# Substitutions in a nanobody against a DUF2493 domain-containing protein

The target is a DUF2493 domain-containing protein from a Nitrospiraceae bacterium.

Target sequence: MMWYLVSGSRDFPDESLVRETIRRVVQSTDTLLHGGARGVDTWCAEEAKQCGATVLHRPARWETYGRSAGMQRNTDMLKEVVEQADPYHVFLFWDGQSRGTAHMLLMVRKRKLPHTLILPE

Starting nanobody, numbered sequentially: EVQLQESGGGLVQAGGSLRLSCAASGRTDSIFNVGWFRQAPGKEREFVAEILGFASSTYYADSVKGRFTISRDNAKNTVYLQMNSLKPEDTAVYYCAAGLFRGLGKFYWGQGTQVTVSS

Folding the sequences together gives this model.
């Protein structure tokens, strides 16, 4: 059983790359954790559901953190997967510009966590 | 399982070019990604470049961006690293490594090929 944390740019331009990655990697015994943003998060969640995997959604708490809610959710999801999953892997689909995915990338690299960074063609 | 064999290493003068090859055999349809890593004497192995086994997406270490190009020939089950504008600091043993769709984080490693860049 594998846990996958996915994060990506809301405007990531290559939907088919995201969907094919998840479809080929995720098995029905796996868990996918995502933040529910449009784009990458939504595409990954849909593909994982079609694979029969468990899909966990962690929405941002806008009332608590305002405009920092996305970053706090990302921090919380990373903490959850590091503390509760063995094994796990982080997928980052980044357009090279979005700040939310850059923040997640910084965190996983600083901590040397298992991850894959995927850029568009 | 998957076996990898590197080739194409050698001695080259600074500013020159080399192309490394990583030939894969075995369950090659299970390959998620192929990466190149390098290890200079007395240093830790470091990441160089990566390409997905099923797509054209690539990723490069900052130290090689613009100089190195990774590519794949599916008919030959071979991944290439084209190294241009070589510098003495690129001198290392270069390894290819493959990750599989199931078992991410575990790499199957080749034996390595020496690249020496003289000034």
């Amino acid at each position: 059983m594998m846990w996958y944390l996915v994060s990506g740019s809301r405007d990531f331009p290559d939907e088919s790359l995201v969907r094919e990655t998840i479809r080929r990697v995720v098995q029905s015994t796996d868990t996918l954790l995502h933040g529910g943003a449009r784009g990458v998060d939504t595409w990954c969640a849909e593909e994982a559901k079609q694979c029969g995997a468990t899909v966990l959604h962690r929405p941002a708490r806008w009332e608590t953190y305002g405009r920092s809610a996305g970053m706090q959710r990302n921090t919380d999801m990373l903490k959850e997967v590091v503390e509760q999953a063995d094994p796990y892997h982080v997928f980052l689909f980044w357009d090279g510009q979005s700040r939310g995915t850059a923040h997640m990338l910084l965190m996983v690299r600083k901590r040397k966590l298992p991850h894959t960074l995927i850029l568009p063609e | 399982e998957v076996q990898l064999q590197e080739s194409g290493g050698g001695l080259v003068q600074a500013g020159g070019s080399l192309r490394l090859s990583c030939a894969a055999s075995g369950r090659t349809d299970s390959i998620f990604n192929v990466g190149w890593f390098r290890q200079a004497p007395g240093k830790e192995r470091e990441f160089v470049a990566e390409i997905l086994g099923f797509a054209s997406s690539t990723y490069y270490a900052d130290s090689v961006k613009g100089r190195f190009t990774i590519s794949r020939d599916n008919a030959k089950n071979t991944v290439y690293l084209q190294m241009n504008s070589l510098k003495p600091e690129d001198t290392a043993v270069y390894y290819c490594a493959a990750g599989l769709f199931r078992g991410l984080g575990k790499f199957y490693w080749g034996q390595g090929t020496q690249v020496t860049v003289s000034s």

All structures and binding effects described here are predicted by computation rather than measured in a laboratory.

## F32->I + R102->K

What happens when the nanobody trades an aromatic ring in CDR1 for isoleucine, and a CDR3 arginine for lysine? The candidate is predicted to bind worse than the parent, the best design so far, which for now is the starting nanobody. Neither has a reliable modelled pose, so contacts cannot explain the difference.

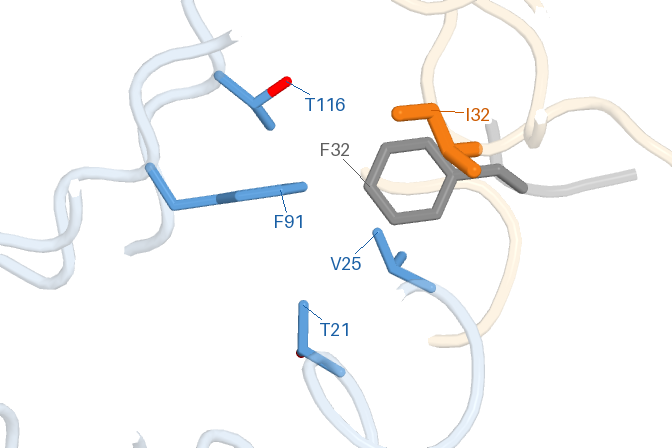
F32->I near target T21, V25, F91 and T116, with the old side chain gray, the new one orange and target residues blue. The close-ups each come from a single predicted structure, whose polar contacts are dashed; the text goes by what most predictions agree on, which may be fewer bonds.

## L52->Q + S56->G + S57->I

How does CDR2 respond to a polar 52, a flexible 56 and a hydrophobic 57? This candidate is expected to be a weaker binder. Its placement is uncertain, and no single substitution can be blamed.

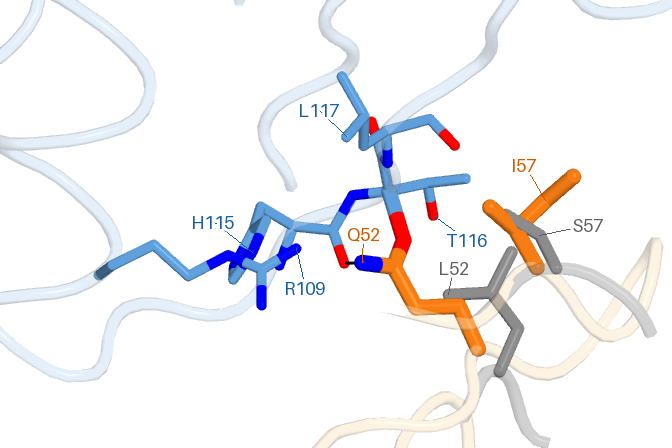
L52->Q and S57->I near target R109 and H115 to L117, with the old binder laid onto the new pose.

## F54->M

Can flexible methionine stand in for a rigid CDR2 ring? The nanobody is predicted to bind more weakly. Hydrophobic character survives the exchange, but without a dependable pose the cause stays unknown.

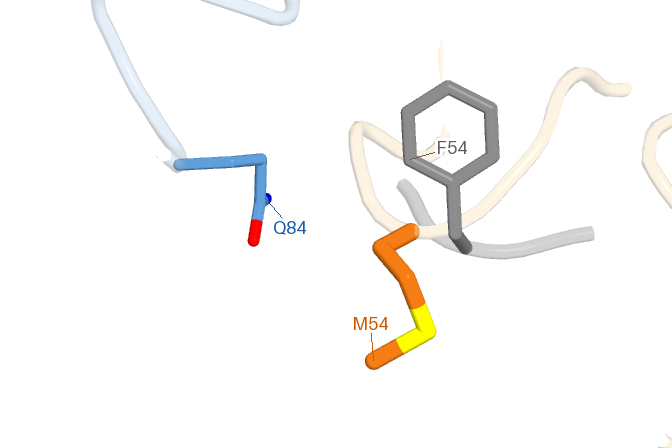
F54->M near target Q84, with the old binder laid onto the new pose.

## S56->Y + S57->L + F101->L

What if both CDR2 serines grow bulkier while CDR3 gives up a ring? The combination is predicted to bind worse. There is still no settled interface against which to judge the added bulk.

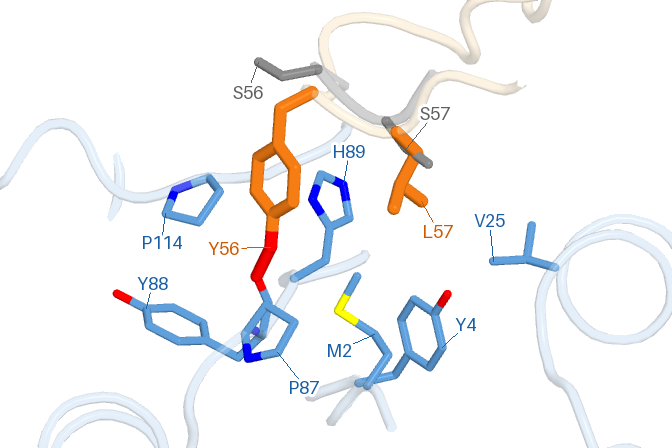
S56->Y and S57->L near target M2, Y4, V25 and H89, with the old binder laid onto the new pose.

## S56->E + R102->D

What does negative charge do in CDR2 and CDR3? The result is expected to be a weaker binder. Position 102 reverses its charge, but the pose is too doubtful to identify any repulsion or lost pairing.

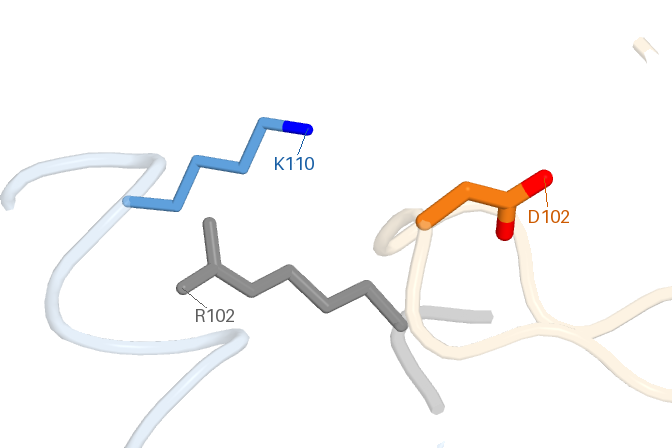
R102->D near target K110, with the old binder laid onto the new pose.

## A55->T

How does a branched side chain with a hydroxyl fare at CDR2 position 55? The candidate is predicted to bind more weakly, and the model again offers no trustworthy contacts to say why.

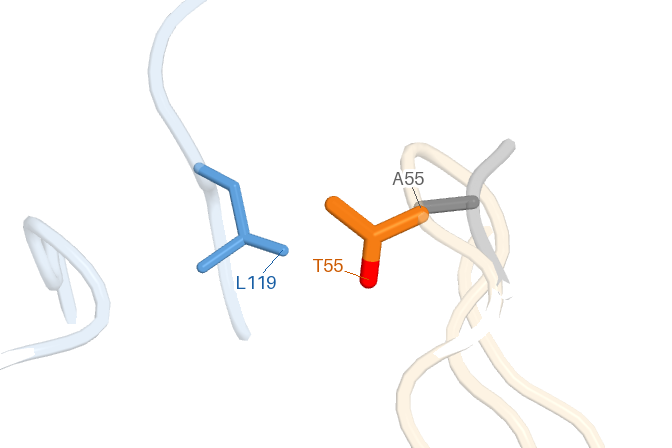
A55->T near target L119, with the old binder laid onto the new pose.

## S57->T

Does one extra methyl group in CDR2 matter? Even with its hydroxyl preserved, this candidate is predicted to bind worse. Its position on the target remains unresolved.

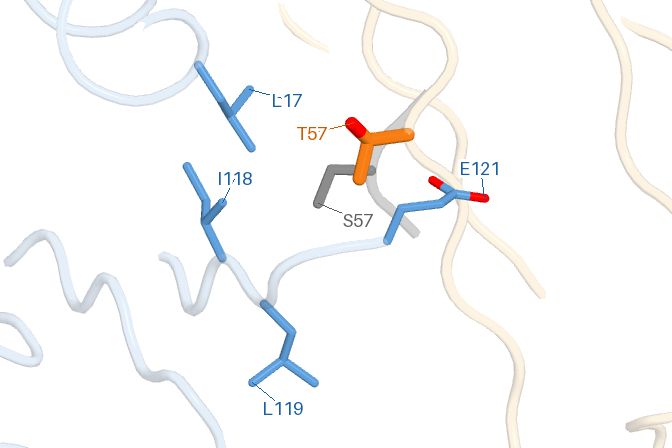
S57->T near target L17, I118, L119 and E121.

## F54->K

What follows from replacing the CDR2 phenylalanine with a positive charge? The candidate is expected to be a weaker binder. Methionine also fell short here, which may suggest a preference for the ring, though neither candidate has a credible pose.

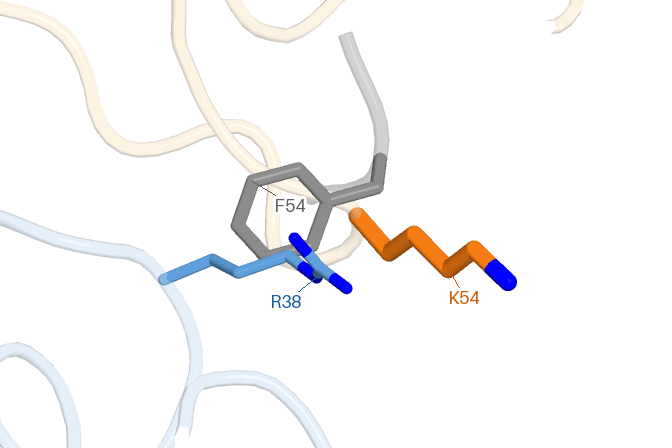
F54->K near target R38, with the old binder laid onto the new pose.

## F32->W + E50->L + S57->R

How do a larger CDR1 ring and a more positive CDR2 work together? They are predicted to make the nanobody bind worse, with no firm pose to explain it. The starting sequence remains the parent.

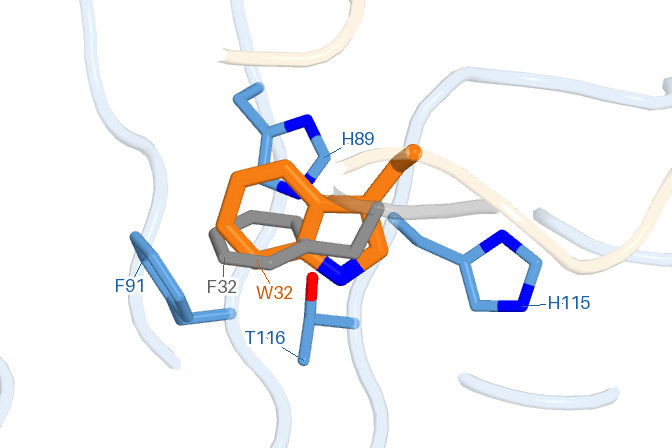
F32->W near target H89, F91, H115 and T116, with the old binder laid onto the new pose.

## G99->K

What happens when a glycine at the start of CDR3 becomes lysine? The candidate is predicted to bind far more tightly and becomes the parent.

The nanobody now adopts a defined pose, yet K99 only grazes target H89, too little to explain so large a change. Glycine allows many backbone shapes, so replacing it may steady CDR3 and help other residues find their partners.

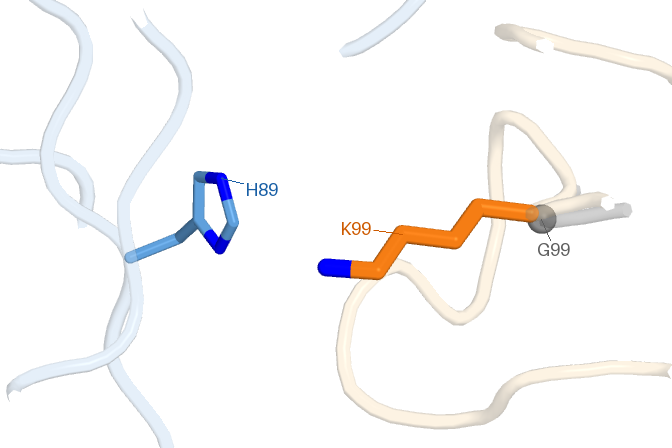
G99->K beside target H89.

## G105->N

How does asparagine compare with the glycine farther along CDR3? This candidate is expected to be a stronger binder, and N105 is carried forward.

G105 had no lasting contact with the target. N105 hydrogen-bonds to target H89 and the backbone of Y88, and rests against P114. Its short amide can both donate and accept hydrogen bonds, which plausibly suits these closely spaced polar groups.

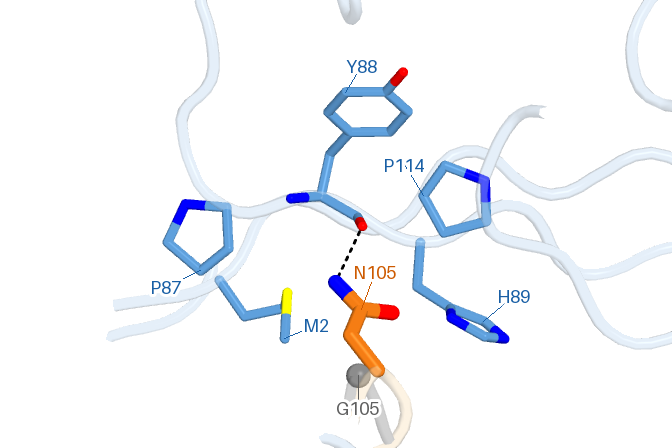
G105->N among target M2, P87, Y88, H89 and P114.

## F54->L + S56->V

What do two aliphatic side chains bring to CDR2? The pair is predicted to bind worse than the parent.

L54 lies against target E20 and T21, as F54 did. V56 still touches target E121 but lacks the hydroxyl for serine's hydrogen bond. Elsewhere, binder F32 leaves target T21 and V25, and binder Y59 exchanges its bond to target R109 for one to the L117 backbone. New packing by binder L52 on target T116 and binder A55 on target L17 apparently fails to compensate. Either substitution could be responsible.

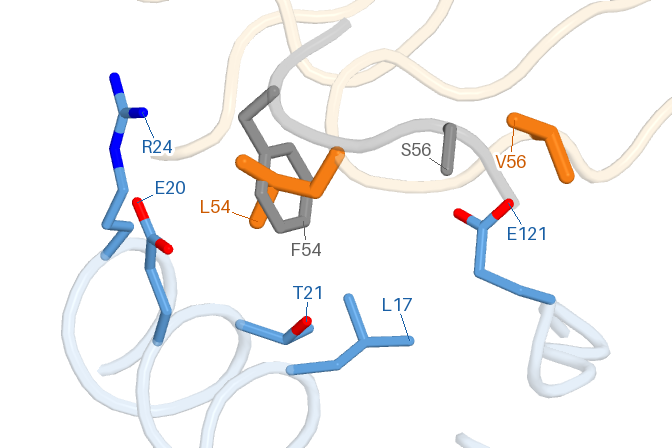
F54->L and S56->V beside target L17, E20, T21, R24 and E121.

## G103->S

What does a small polar side chain do at the remaining CDR3 glycine? The candidate is predicted to bind better and takes over as parent.

Neither glycine nor serine holds a steady target contact here, although binder F54 now also packs against target R24. Any benefit is probably indirect, perhaps through the shape or stiffness of the loop.

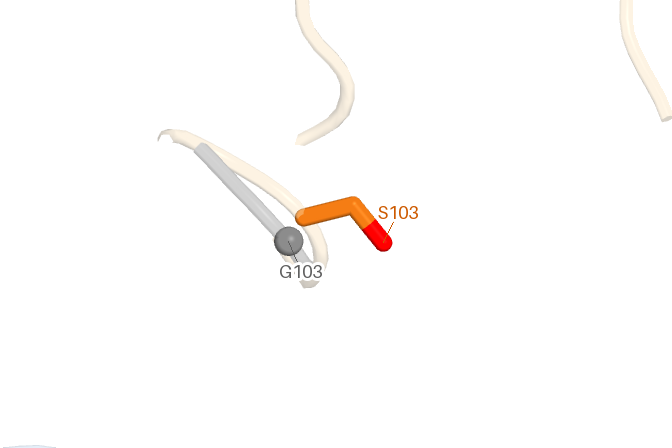
G103->S, with no target residue close enough to draw.

## L104->Y

How does tyrosine fare in place of the CDR3 leucine? The candidate is expected to be a much weaker binder.

L104 sits against target V25, H89 and F91, a largely hydrophobic patch. Y104 keeps these neighbours and reaches target M2 and Y4, while binder R102 gains a salt bridge to target D30. However, binder F32 loses target T21, binder L52 loses target I118, and binder Y59 loses its hydrogen bond to target R109. The larger ring may push the nanobody out of position, gaining local contact at the expense of the overall fit.

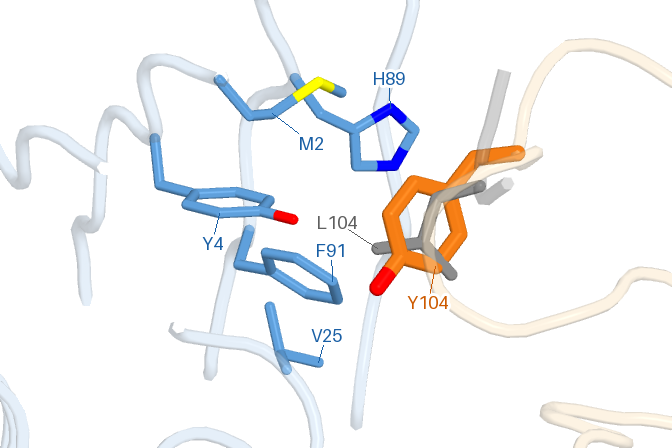
L104->Y among target M2, Y4, V25, H89 and F91.

## G53->W

What if a CDR2 glycine becomes the largest amino acid? The nanobody is predicted to bind more weakly.

Like glycine, W53 has no persistent target partner, but its surroundings shift. Binder F54 moves off target E20 and R24 and onto L17, and binder F32 loses target T21. Binder L52 picks up target T116, and the backbone of binder D29 bonds to target R24. In this parent, the rearrangement seems to cost more than it returns.

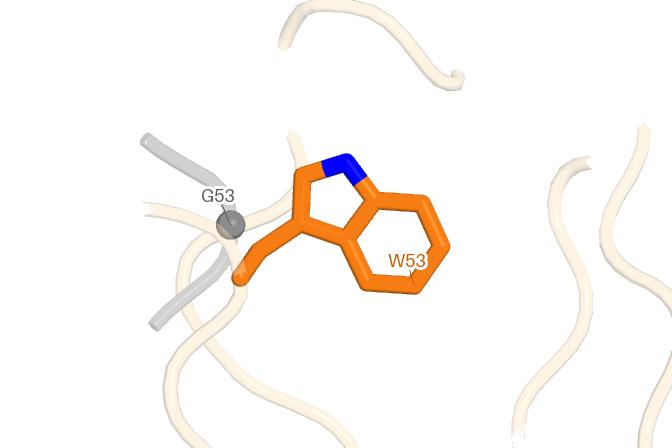
G53->W, with no target residue near enough to show.

## S56->T + Y59->F + F101->L

How do three conservative substitutions across CDR2 and CDR3 add up? The candidate is predicted to bind worse.

T56 touches target E121 without the hydrogen bonds that serine made. F59 stays against target L117 and L119 but, lacking a hydroxyl, gives up both bonding and packing with R109. L101 keeps target R24 and loses V25. Each position sheds something, so the decline cannot be assigned to one.

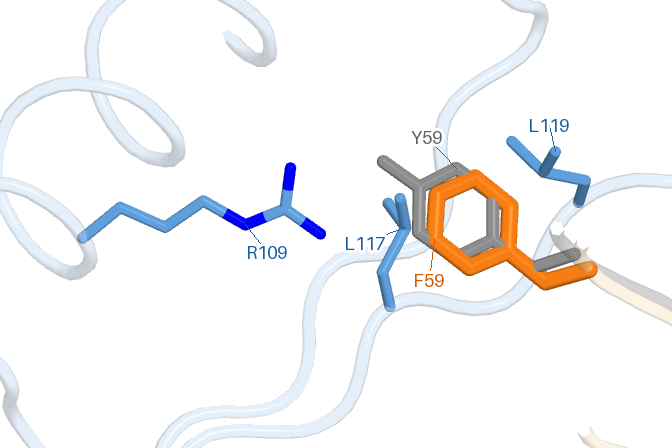
Y59->F beside target R109, L117 and L119.

## L52->E

What happens when a CDR2 leucine becomes acidic? The candidate is predicted to bind far more weakly.

L52 packed against target I118, and with glutamate the nanobody no longer has a reliable pose. A likely reason is that a carboxylate gives up favorable contact with water when pressed against a hydrophobic side chain, and gets little in return.

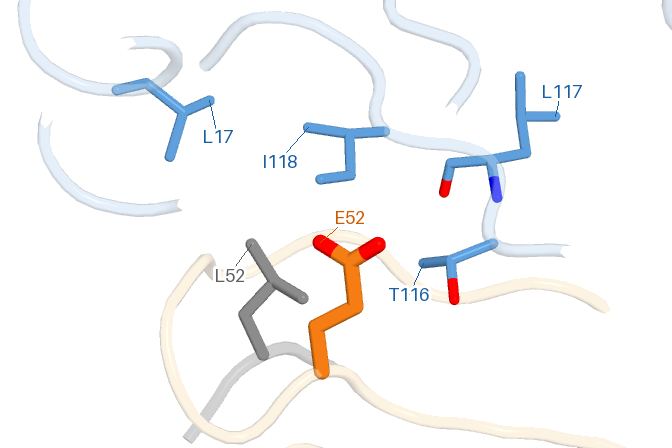
L52->E near target L17, T116, L117 and I118.

## N33->T + F101->I

What do beta-branched side chains do in CDR1 and CDR3? This candidate is expected to be a stronger binder, and both substitutions are kept.

T33 brushes target T116, where N33 had no stable contact. I101 only skims target R24 and V25, against which F101 packed. Binder K99 gains a hydrogen bond to target T116, while the backbone of binder S56 loses one to target E121. The pair may seat K99 better, but their separate contributions are unknown.

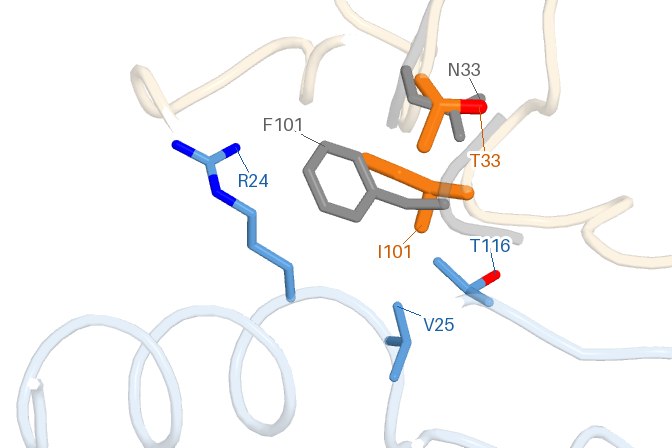
N33->T and F101->I near target R24, V25 and T116.

## S30->R + G53->W + Y59->N

How does tryptophan at 53 behave alongside a CDR1 arginine and a CDR2 asparagine? The combination is predicted to bind more tightly and becomes the parent.

Positions 30 and 53 make no steady target contact before or after. N59 gives up tyrosine's contact with target R109 but keeps L117 and L119, and hydrogen-bonds to the L117 backbone. A short amide may suit this exposed stretch of strand. Binder S56 gains packing against target E121, while binder R102 loses a bond to the target R24 backbone.

No substitution can take sole credit. W53 was unfavorable alone in an earlier parent, so it may depend on its companions or simply be outweighed by them.

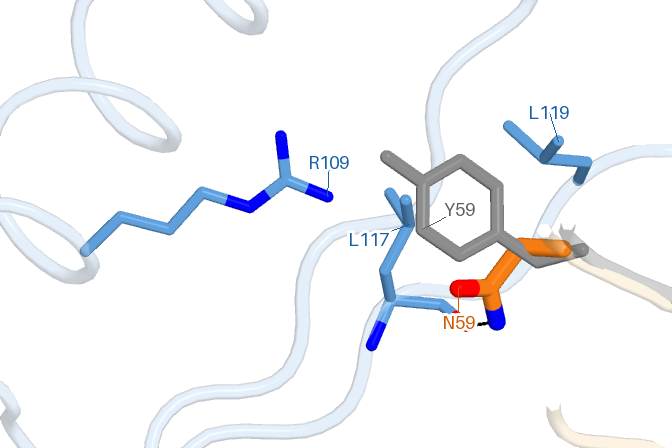
Y59->N beside target R109, L117 and L119.

## The resulting design

The best design overall carries S30->R + N33->T + G53->W + Y59->N + G99->K + F101->I + G103->S + G105->N. It has a confidently modelled interface and is predicted to bind far better than the starting nanobody.

Final sequence: EVQLQESGGGLVQAGGSLRLSCAASGRTDRIFTVGWFRQAPGKEREFVAEILWFASSTNYADSVKGRFTISRDNAKNTVYLQMNSLKPEDTAVYYCAAKLIRSLNKFYWGQGTQVTVSS

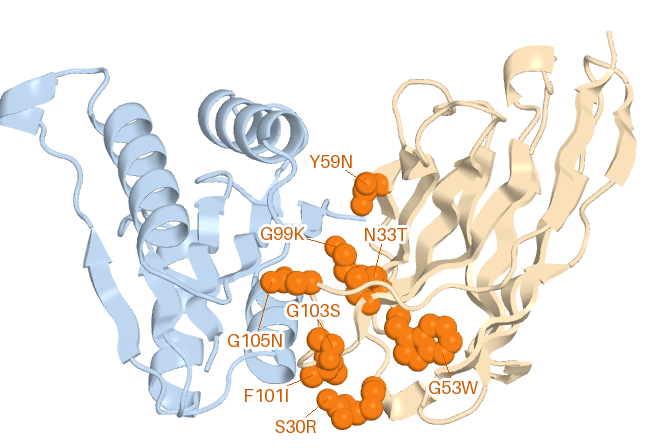
The whole final complex, with the target pale blue, the binder pale orange and side chains that differ from the start as orange spheres.

## What this target wants from a binder

The predictions favor well-fitted hydrophobic side chains against the target's helix and neighbouring strands. Binder F32 covers target T21, V25 and F91, and binder L104 covers V25, H89 and F91. Binder F54 lies along target E20, T21 and R24, while binder L52 meets I118.

Around this packing, they favor polar groups that reach the target's backbone. Binder K99 bonds to the target H115 backbone and to T116, and binder N105 to the Y88 backbone and to H89. Binder N59 and S57 bond to the backbones of target L117 and L119 respectively, with the small binder S56 resting against E121. Complementary charges complete the modelled interface: binder R102 pairs with target D30 and also bonds to Q27 and the V25 backbone, while framework E44 of the binder pairs with target K112.

In CDR3, the predictions prefer lysine, serine and asparagine to glycine at 99, 103 and 105, even where direct contact is slight or absent. They argue most strongly against a negative charge at binder position 52 and a bulky tyrosine at 104, and they give no reason to replace F54.